# Fitting a minibinder to a DUF3617 family protein

How do you hold on to a surface that is both oily and polar? This site on a DUF3617 family protein from Alphaproteobacteria mixes aromatic and aliphatic side chains with charged and hydrogen-bonding groups, spread over strands and loops. A binder has to cover the oily parts without stranding polar groups away from water. Every structure and outcome here comes from prediction, and no affinity has been measured.

The target: MAAKPHDFNTLRELRPAGRSRLSGIGTAAFSGMMLIAAQAIAAPEGNALGNLPGRWSGWGAIVHDSGKSEQVKCIVTYFVREAGVRIEQNLRCASASYRIDSSAQLTVAGSLVTGRWEERTNSTSGQVSGRVTGTGFNLSIQGDGFTAVMAVSTTACKQSINIAPEGFDIRRIAIGLDKC

The starting binder, a 93-residue helical protein: MSSDSLLSSREGARRVARLGAFLLIVGTPKNGELRRAVLRALREHVREFSDAQLRALYRIARRQAERSADDPETEAEARRLAEAVRAELERRA

Predicted structure:
Amino acid sequence: MAAKPHDFNTLRELRPAGRSRLSGIGTAAFSGMMLIAAQAIAAPEGNALGNLPGRWSGWGAIVHDSGKSEQVKCIVTYFVREAGVRIEQNLRCASASYRIDSSAQLTVAGSLVTGRWEERTNSTSGQVSGRVTGTGFNLSIQGDGFTAVMAVSTTACKQSINIAPEGFDIRRIAIGLDKC
Amino acid sequence: MSSDSLLSSREGARRVARLGAFLLIVGTPKNGELRRAVLRALREHVREFSDAQLRALYRIARRQAERSADDPETEAEARRLAEAVRAELERRA
Repeated sequence: MAAKPHDFNTLRELRPAGRSRLSGIGTAAFSGMMLIAAQAIAAPEGNALGNLPGRWSGWGAIVHDSGKSEQVKCIVTYFVREAGVRIEQNLRCASASYRIDSSAQLTVAGSLVTGRWEERTNSTSGQVSGRVTGTGFNLSIQGDGFTAVMAVSTTACKQSINIAPEGFDIRRIAIGLDKC
Repeated sequence: MSSDSLLSSREGARRVARLGAFLLIVGTPKNGELRRAVLRALREHVREFSDAQLRALYRIARRQAERSADDPETEAEARRLAEAVRAELERRA
């Protein structure tokens, strides 16, 4: 019963903090205390992440150590909440042979990323950790019985995702995406 | 075409099984014939996996059997994989 419907109509883009403050009335005859608390809620300001929200689509390949590959078609959708502090990534890929439908829930604190991932069709899940980079994320994916690294790089409206599973004879899963 | 593409060797079969294992963990085969072929390949190569991979394969095999109640051939193959994995883990203990 733990279906997580995402509110697709509540897409919010990352917005810089900077709202004008209606600061407290400076009638300080009472205490002489200066209440100068411009409490801007600072969002992570990763500019590479500013174009992350939305639906990305494109093609990729599972590339073996031998050089052989299998083509995949992917759709990746990002929901960005709390001014970039929480990021949901939904990844759906299909090849002639396989289908992948995964979701990751990420929390960003400064440059650190933590979170969980799940694959919905086979109900596997695990942990995500990593760092924000100048263009996206470098992530470590831990699952039950495997690990992988994932690099996400976004430039304007193009994105690349590279996944390198450990201990499988796969050189990489390389996905190229476009949002324009 | 080159001789590098001749993948009937034991190592080539091992690599196919490892790819199948990864894709069963993070994906789903689209049809029953492919699912059964992957389950059989994994069963034939249980000794090539780490203990952690075998524990994951056991859970996956059990789940594949549960999901295949309407496909007796796939259910049977998934149960055979689960048993082979359990037996191999016991042999290593």

All substitutions are in the binder, and each mutant is made from, and compared with, the best design so far.

## 1. Positions 15 and 23

Do R to L at position 15 and L to E at position 23 make a better predicted binder? No, a worse one.

In helix 1, R15 rests against target D169 and L23 against target Y98. The mutant has no reliable placement on the target. A carboxylate may be a poor partner for the tyrosine ring, but either substitution could be responsible.

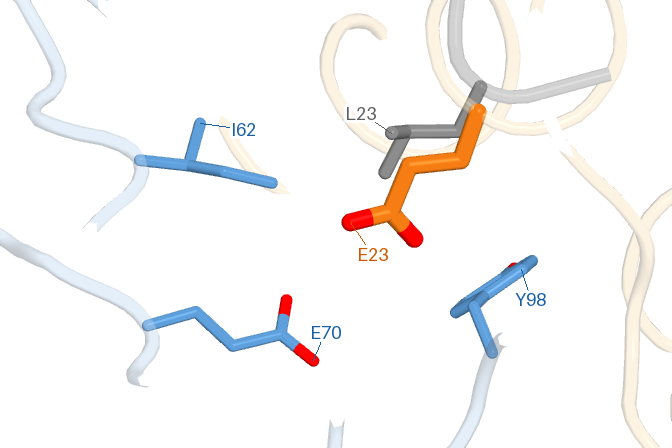
L to E at position 23 near target I62, E70 and Y98, with the old side chain gray, the new one orange and target residues blue. Each close-up shows one of several predicted models, with close polar atoms joined by dashes; the text follows the consensus of the predictions, so the two can differ.

## 2. Position 52

Hypothetically, would A to L at position 52 make binding worse or better? Neither; the prediction is about the same.

A52, in helix 3, only grazes target G145, while leucine reaches far enough to pack against it. Glycine offers little surface to bury, which may be why the alanine can stay at no cost.

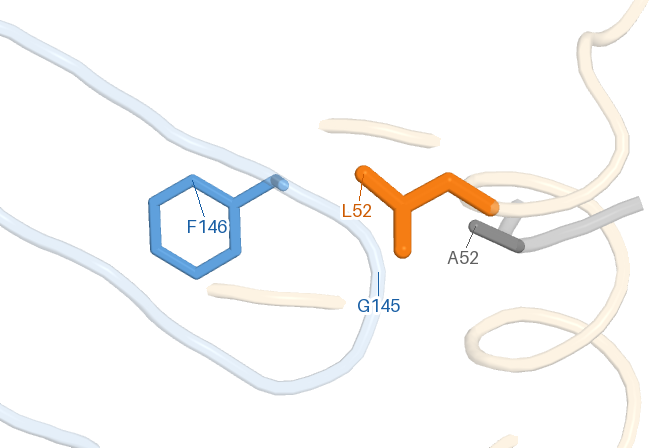
A to L at position 52, with target G145 and F146.

## 3. Positions 23 and 25

Do L to V at position 23 and I to L at position 25 weaken predicted binding? No, it is essentially unchanged.

V23 still meets target Y98. L25 keeps the backbone hydrogen bond to target T124 and the packing on F146, and adds F168. Binder T28 and Q53 gain packing, while binder F22 loses target F146. These shifts may cancel, and the pair is not kept.

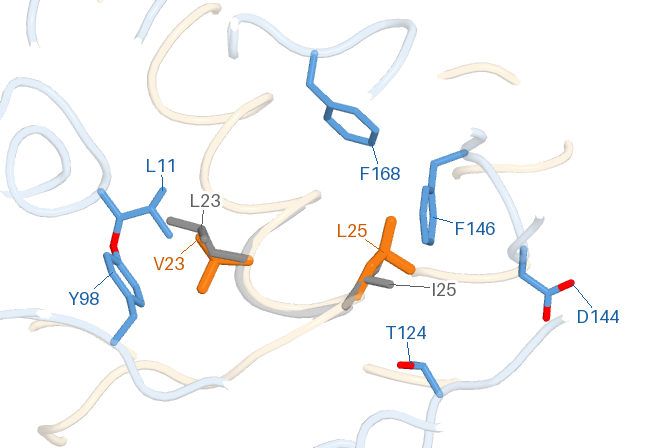
L to V at position 23 and I to L at position 25 near target Y98, T124, F146 and F168, with the old binder laid onto the new pose.

## 4. Positions 59 and 63

In the model, do R to L at position 59 and R to Q at position 63 tighten or loosen the complex? They loosen it.

Both arginines project from helix 3. R59 forms a salt bridge with target D144, and R63 hydrogen-bonds to the backbone of target N122 and lies against S123. Leucine cannot form a salt bridge and glutamine has less reach, which may explain why no convincing complex emerges.

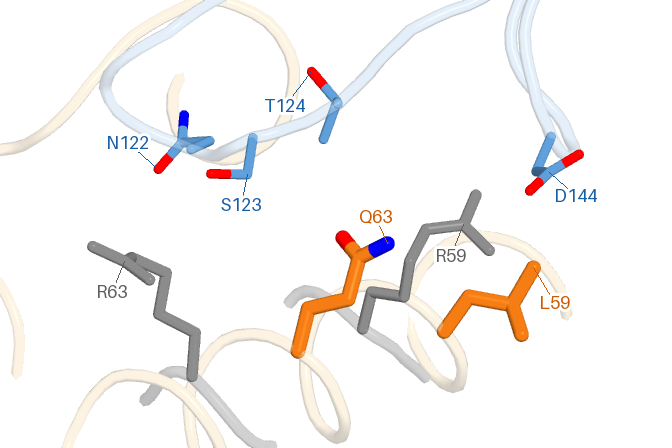
R to L at position 59 and R to Q at position 63, with target N122, S123, T124 and D144.

## 5. Positions 27 and 28

Is there any predicted binding penalty from G to Q at position 27 and T to S at position 28? Yes, there is a penalty.

In the loop after helix 1, G27 bonds through its backbone to target N122. T28 pairs backbones with target R99 and hydrogen-bonds to T121. The mutant's pose is uncertain. Serine keeps the hydroxyl, so suspicion falls on losing glycine's small size and flexibility, though the two are not tested apart.

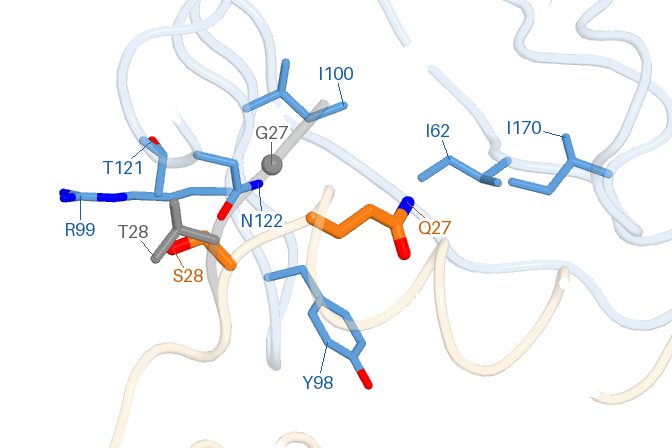
G to Q at position 27 and T to S at position 28, with target Y98, R99, T121 and N122.

## 6. Positions 19 and 22

Do L to I at position 19 and F to Q at position 22 improve predicted binding? No, they make it worse.

L19 lies on target H64 and I170, while F22 sits among target F146, P165, F168, I170 and I173. The model cannot settle on a complex for the mutant. Putting a polar amide in that hydrophobic cluster is the likelier cause, although isoleucine's branching may contribute.

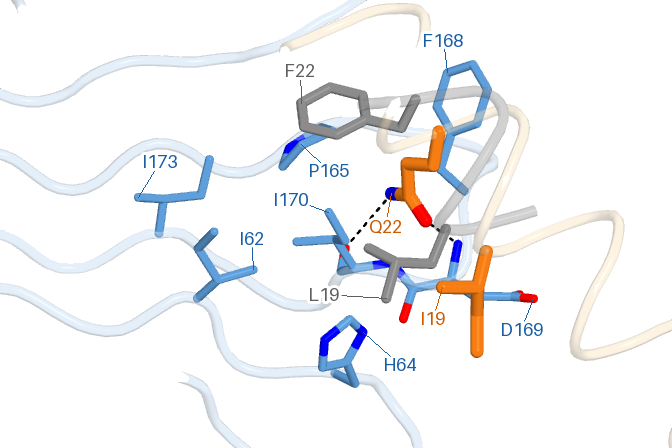
L to I at position 19 and F to Q at position 22, with target H64, P165, F168, I170 and I173.

## 7. Positions 22, 53 and 56

Would F to L at position 22, Q to E at position 53 and A to F at position 56 be expected to help or hurt binding? They hurt it.

Again, no dependable pose appears. Leucine is oily but may underfill the space of F22. In helix 3, Q53 skims target G145, G167 and F168, and A56 packs against target D144, so added charge or bulk could also be at fault.

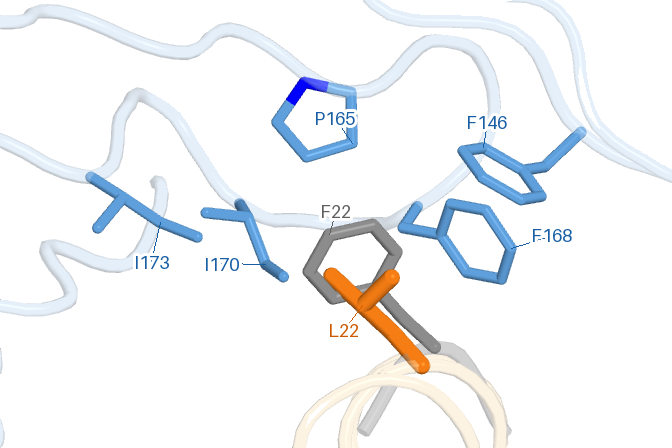
F to L at position 22, laid onto the earlier design's pose, with target F146, P165, F168, I170 and I173.

## 8. Position 67

Does R to A at position 67 make a weaker predicted binder? No, binding is about the same.

R67, in helix 3, hydrogen-bonds to the backbone of target T121. Alanine makes no lasting contact, while binder T28 gains packing on that threonine. The bond appears dispensable, perhaps because water can replace it. The starting binder remains the best design so far.

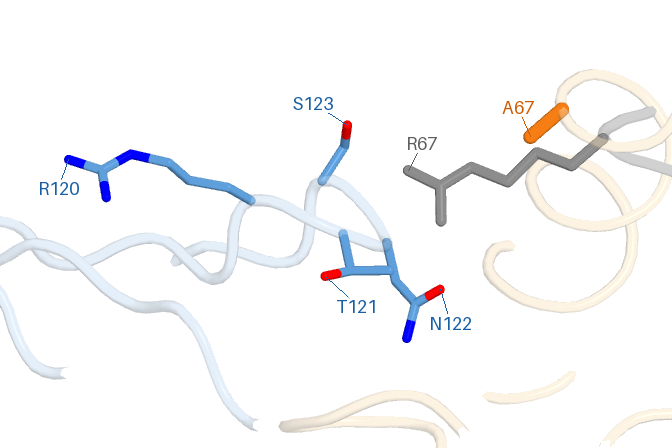
R to A at position 67, with target R120, T121, N122 and S123.

## 9. Positions 25 and 67

Do I to T at position 25 and R to Q at position 67 tighten or loosen the modelled complex? Neither, to any clear degree.

Threonine, branched like isoleucine, preserves the backbone bond to target T124 and the packing on F146. Q67 gives up target T121 and merely brushes N122. Binder R18 also loses its salt bridge to target D169, without evident cost. Neither substitution is carried forward.

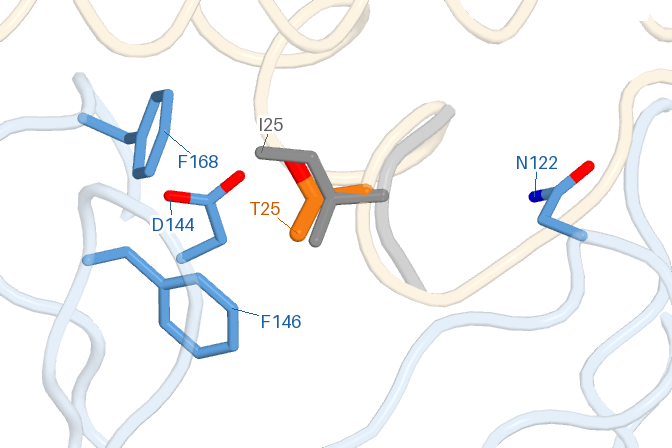
I to T at position 25, with target N122, D144, F146 and F168.

## 10. Positions 16, 28 and 60

Do V to N at position 16, T to D at position 28 and I to V at position 60 carry a predicted penalty? None; they bring a bonus.

D28 keeps the backbone pairing with target R99 and adds a salt bridge to it, while packing on T121 instead of hydrogen-bonding. V60, in helix 3, newly meets target N122. Position 16 has no steady contact before or after. Elsewhere, binder A21 gains target F168, and binder R35 comes near the like-charged target R99.

The salt bridge is an attractive explanation, but the substitutions are not separated. All three enter the best design so far.

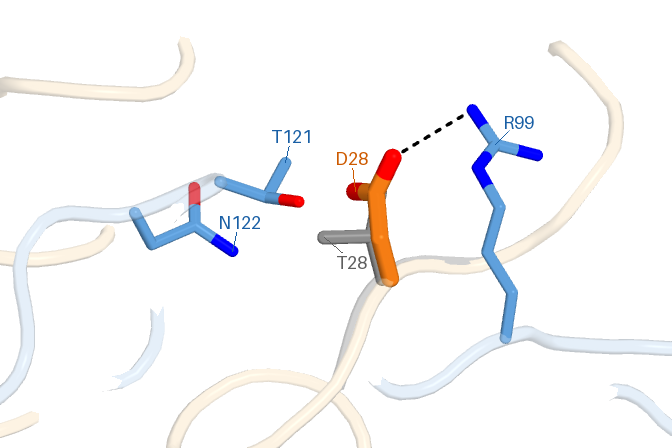
T to D at position 28, with target R99, T121 and N122.

## 11. Positions 19, 25 and 59

Do L to P at position 19, I to H at position 25 and R to K at position 59 make a better predicted binder? No, a far worse one.

No trustworthy pose remains. Proline lacks a backbone NH and may disrupt helix 1 beside target H64 and I170. Histidine puts a polar ring where I25 meets target T124, F146 and F168. Lysine keeps the charge facing target D144 and looks the mildest change.

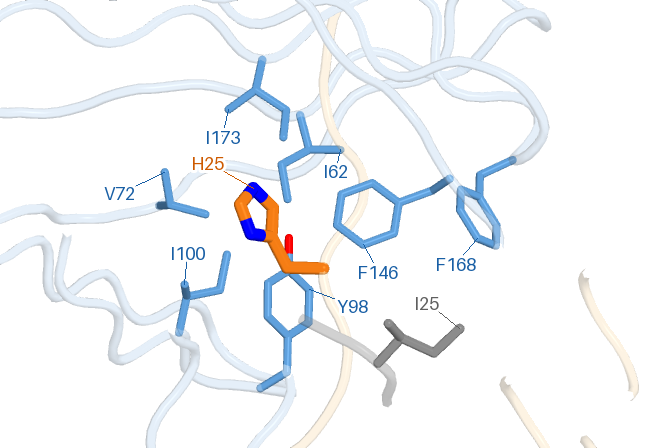
I to H at position 25, laid onto the earlier design's pose, with target Y98, I100, F146 and F168.

## 12. Positions 18 and 34

Hypothetically, would R to Y at position 18 and L to H at position 34 make binding worse or better? Far worse, by prediction.

R18 lies along target F168 and D169, and L34, in helix 2, rests on target S97. The model finds no secure fit for the mutant. Either rigid ring may suit its space less well than the flexible chain it replaces, and position 18 also loses its positive charge beside an aspartate.

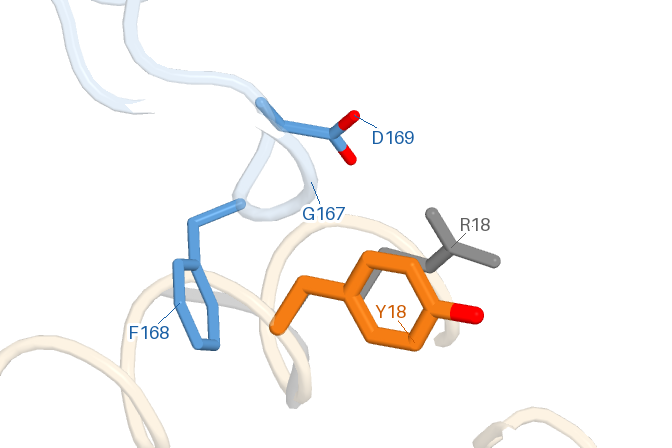
R to Y at position 18, laid onto the earlier design's pose, with target G167, F168 and D169.

## 13. Positions 15, 34 and 64

Do R to L at position 15, L to R at position 34 and Q to S at position 64 weaken predicted binding? Yes, greatly.

By now R15 hardly reaches target D169. L34 packs on target S97, and Q64 hydrogen-bonds to target N122, a distance serine may not span. The mutant's placement is unresolved. As with histidine, a polar residue at position 34 accompanies a large loss, suggesting that this position prefers an aliphatic chain.

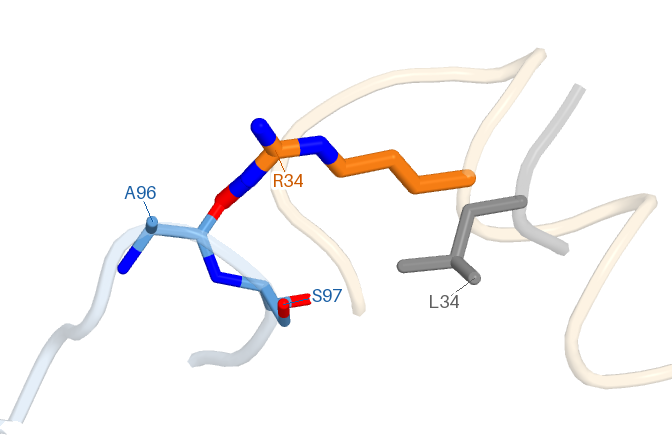
L to R at position 34, with target A96 and S97.

## 14. Position 25

In the model, does I to L at position 25 tighten or loosen the complex? It tightens it.

Both residues bond through the backbone to target T124 and pack on F146 and F168; leucine drops the packing on T124. The contacts do not explain the gain, though leucine generally suits a helix better. In mutant 3 this substitution came with V23, on a different background, and the pair was neutral. Here it earns the credit alone and is kept.

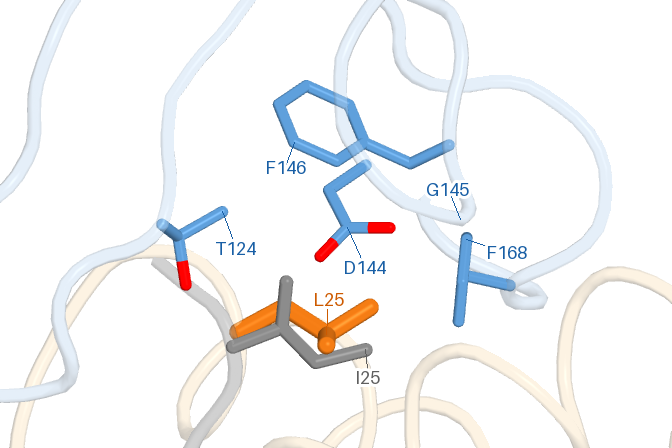
I to L at position 25, with target T124, F146 and F168.

## 15. Positions 20 and 34

Any predicted penalty from G to Q at position 20 and L to I at position 34? None; binding improves.

Q20 only skirts target Y98, as glycine did, and I34 keeps the packing on target S97. Binder K30 loses its packing on Y98, so the contacts offer no explanation. Replacing glycine may steady helix 1, while isoleucine keeps position 34 aliphatic. Both are carried forward.

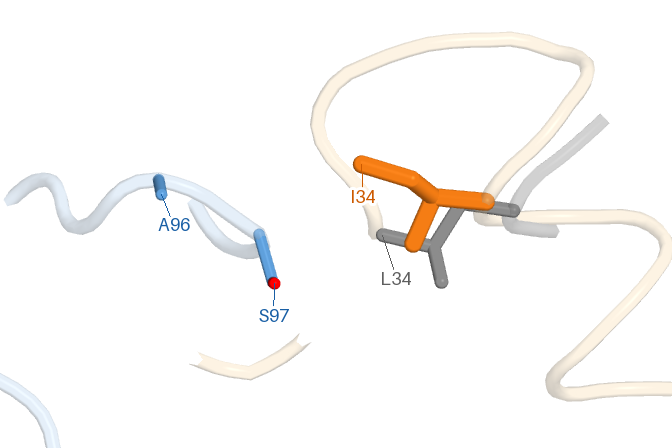
L to I at position 34, with target A96 and S97.

## 16. Positions 21 and 37

Do A to L at position 21 and A to E at position 37 make a better predicted binder? Yes, they do.

Like alanine, L21 packs on target F168, but it offers the ring more hydrophobic surface. Position 37, in helix 2, has no regular target contact either way. Binder L6 gains target E70, binder R15 nears the like-charged target K68, and binder A56 loses target D144. Leucine is the plausible contributor, and both substitutions join the best design so far.

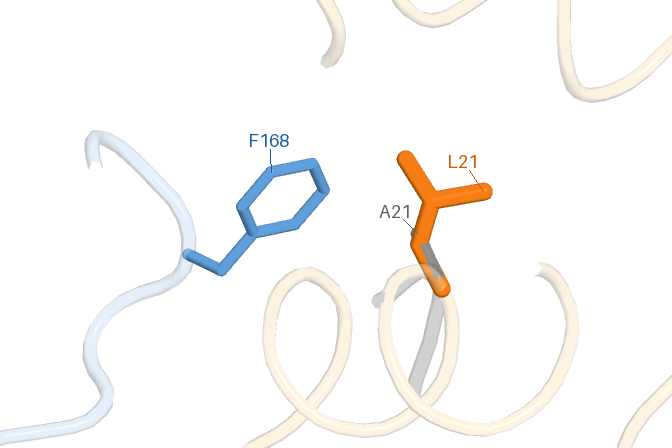
A to L at position 21, with target F168.

## 17. Positions 13 and 26

Would A to I at position 13 and V to I at position 26 be expected to hurt binding or help it? Neither; it stays about level.

Position 13 makes no sustained contact as either residue. V26 packs on target W117 and F146, whereas I26 keeps only F146. Binder L25 packs on F146, but binder Q53 loses a hydrogen bond to the backbone of target G167. The extra bulk seems to buy nothing and is not kept.

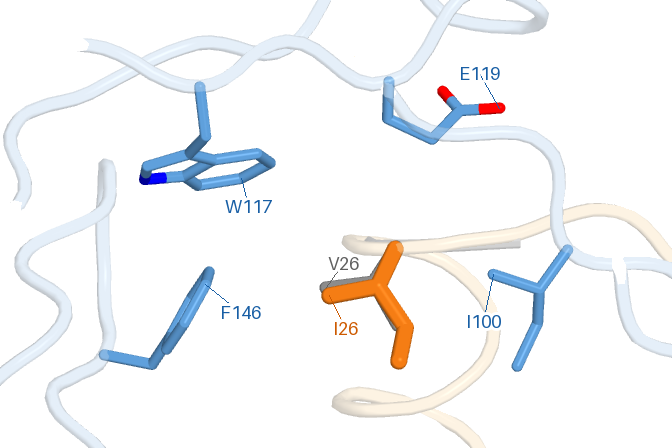
V to I at position 26, with target I100, W117, E119 and F146.

## 18. Positions 7 and 59

Do L to P at position 7 and R to E at position 59 make a weaker predicted binder? Yes, a weaker one.

L7, in the N-terminal loop, packs on target Y98, and R59 now hydrogen-bonds to target T124. Neither replacement holds a contact, and binder V26 loses target W117. Despite some new contacts from binder L25 and A56, the complex suffers. Glutamate may be repelled by target D144, or proline may redirect the loop.

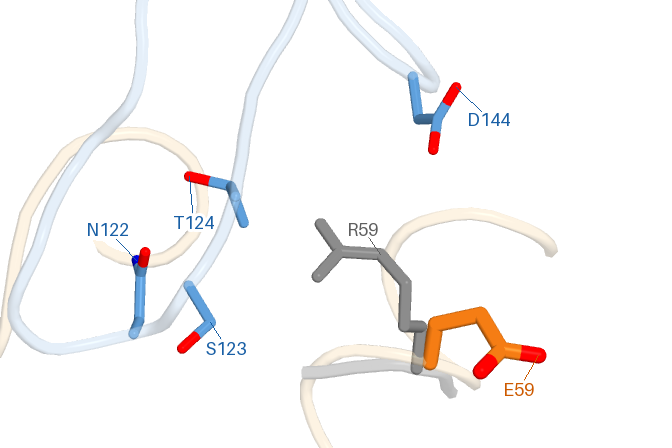
R to E at position 59, with target N122, S123, T124 and D144.

## What the target wants

Mutant 16 is the best design overall, with a confidently modelled interface and far better predicted binding than the start.

Its sequence: MSSDSLLSSREGARRNARLQLFLLLVGDPKNGEIRREVLRALREHVREFSDAQLRALYRVARRQAERSADDPETEAEARRLAEAVRAELERRA

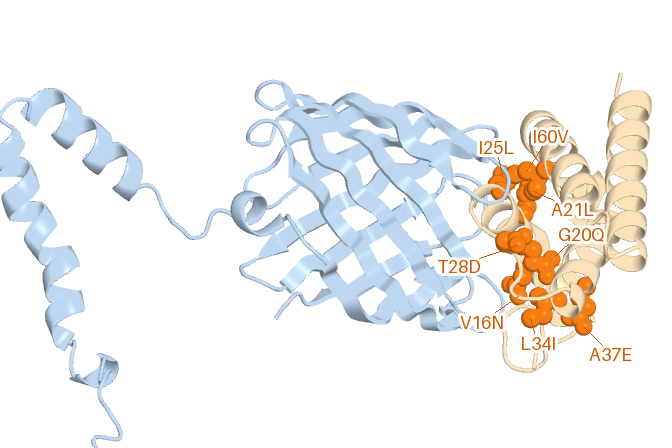
The final complex, with the target pale blue, the binder pale orange and side chains that differ from the start as orange spheres.

The predictions favor a hydrophobic face on helix 1. Binder F22 supplies an aromatic ring among target F146, P165, F168 and I170. Around it, aliphatic L19, L21, L23, L25 and V26 cover target H64, Y98, W117 and the phenylalanines. Leucine at position 25 is the only gain traced to a single substitution.

In the following loop, the predictions favor keeping G27, D28 and K30, whose backbones bond to target N122, R99 and S97. Aspartate at position 28 can also pair with R99, although that salt bridge is absent from the final model. Beyond the loop, they favor an aliphatic residue at position 34, arginine at position 18 beside target D169, and long polar side chains at positions 59, 63 and 64, facing target T124 and N122. Positions 52 and 67 appear more forgiving.

The predicted losses argue against shrinking F22, putting charge at position 23, enlarging G27, placing polar residues at position 34, replacing R59, or introducing proline at positions 7 and 19. Each of those changes came with others, so treat them as cautions rather than separately established rules.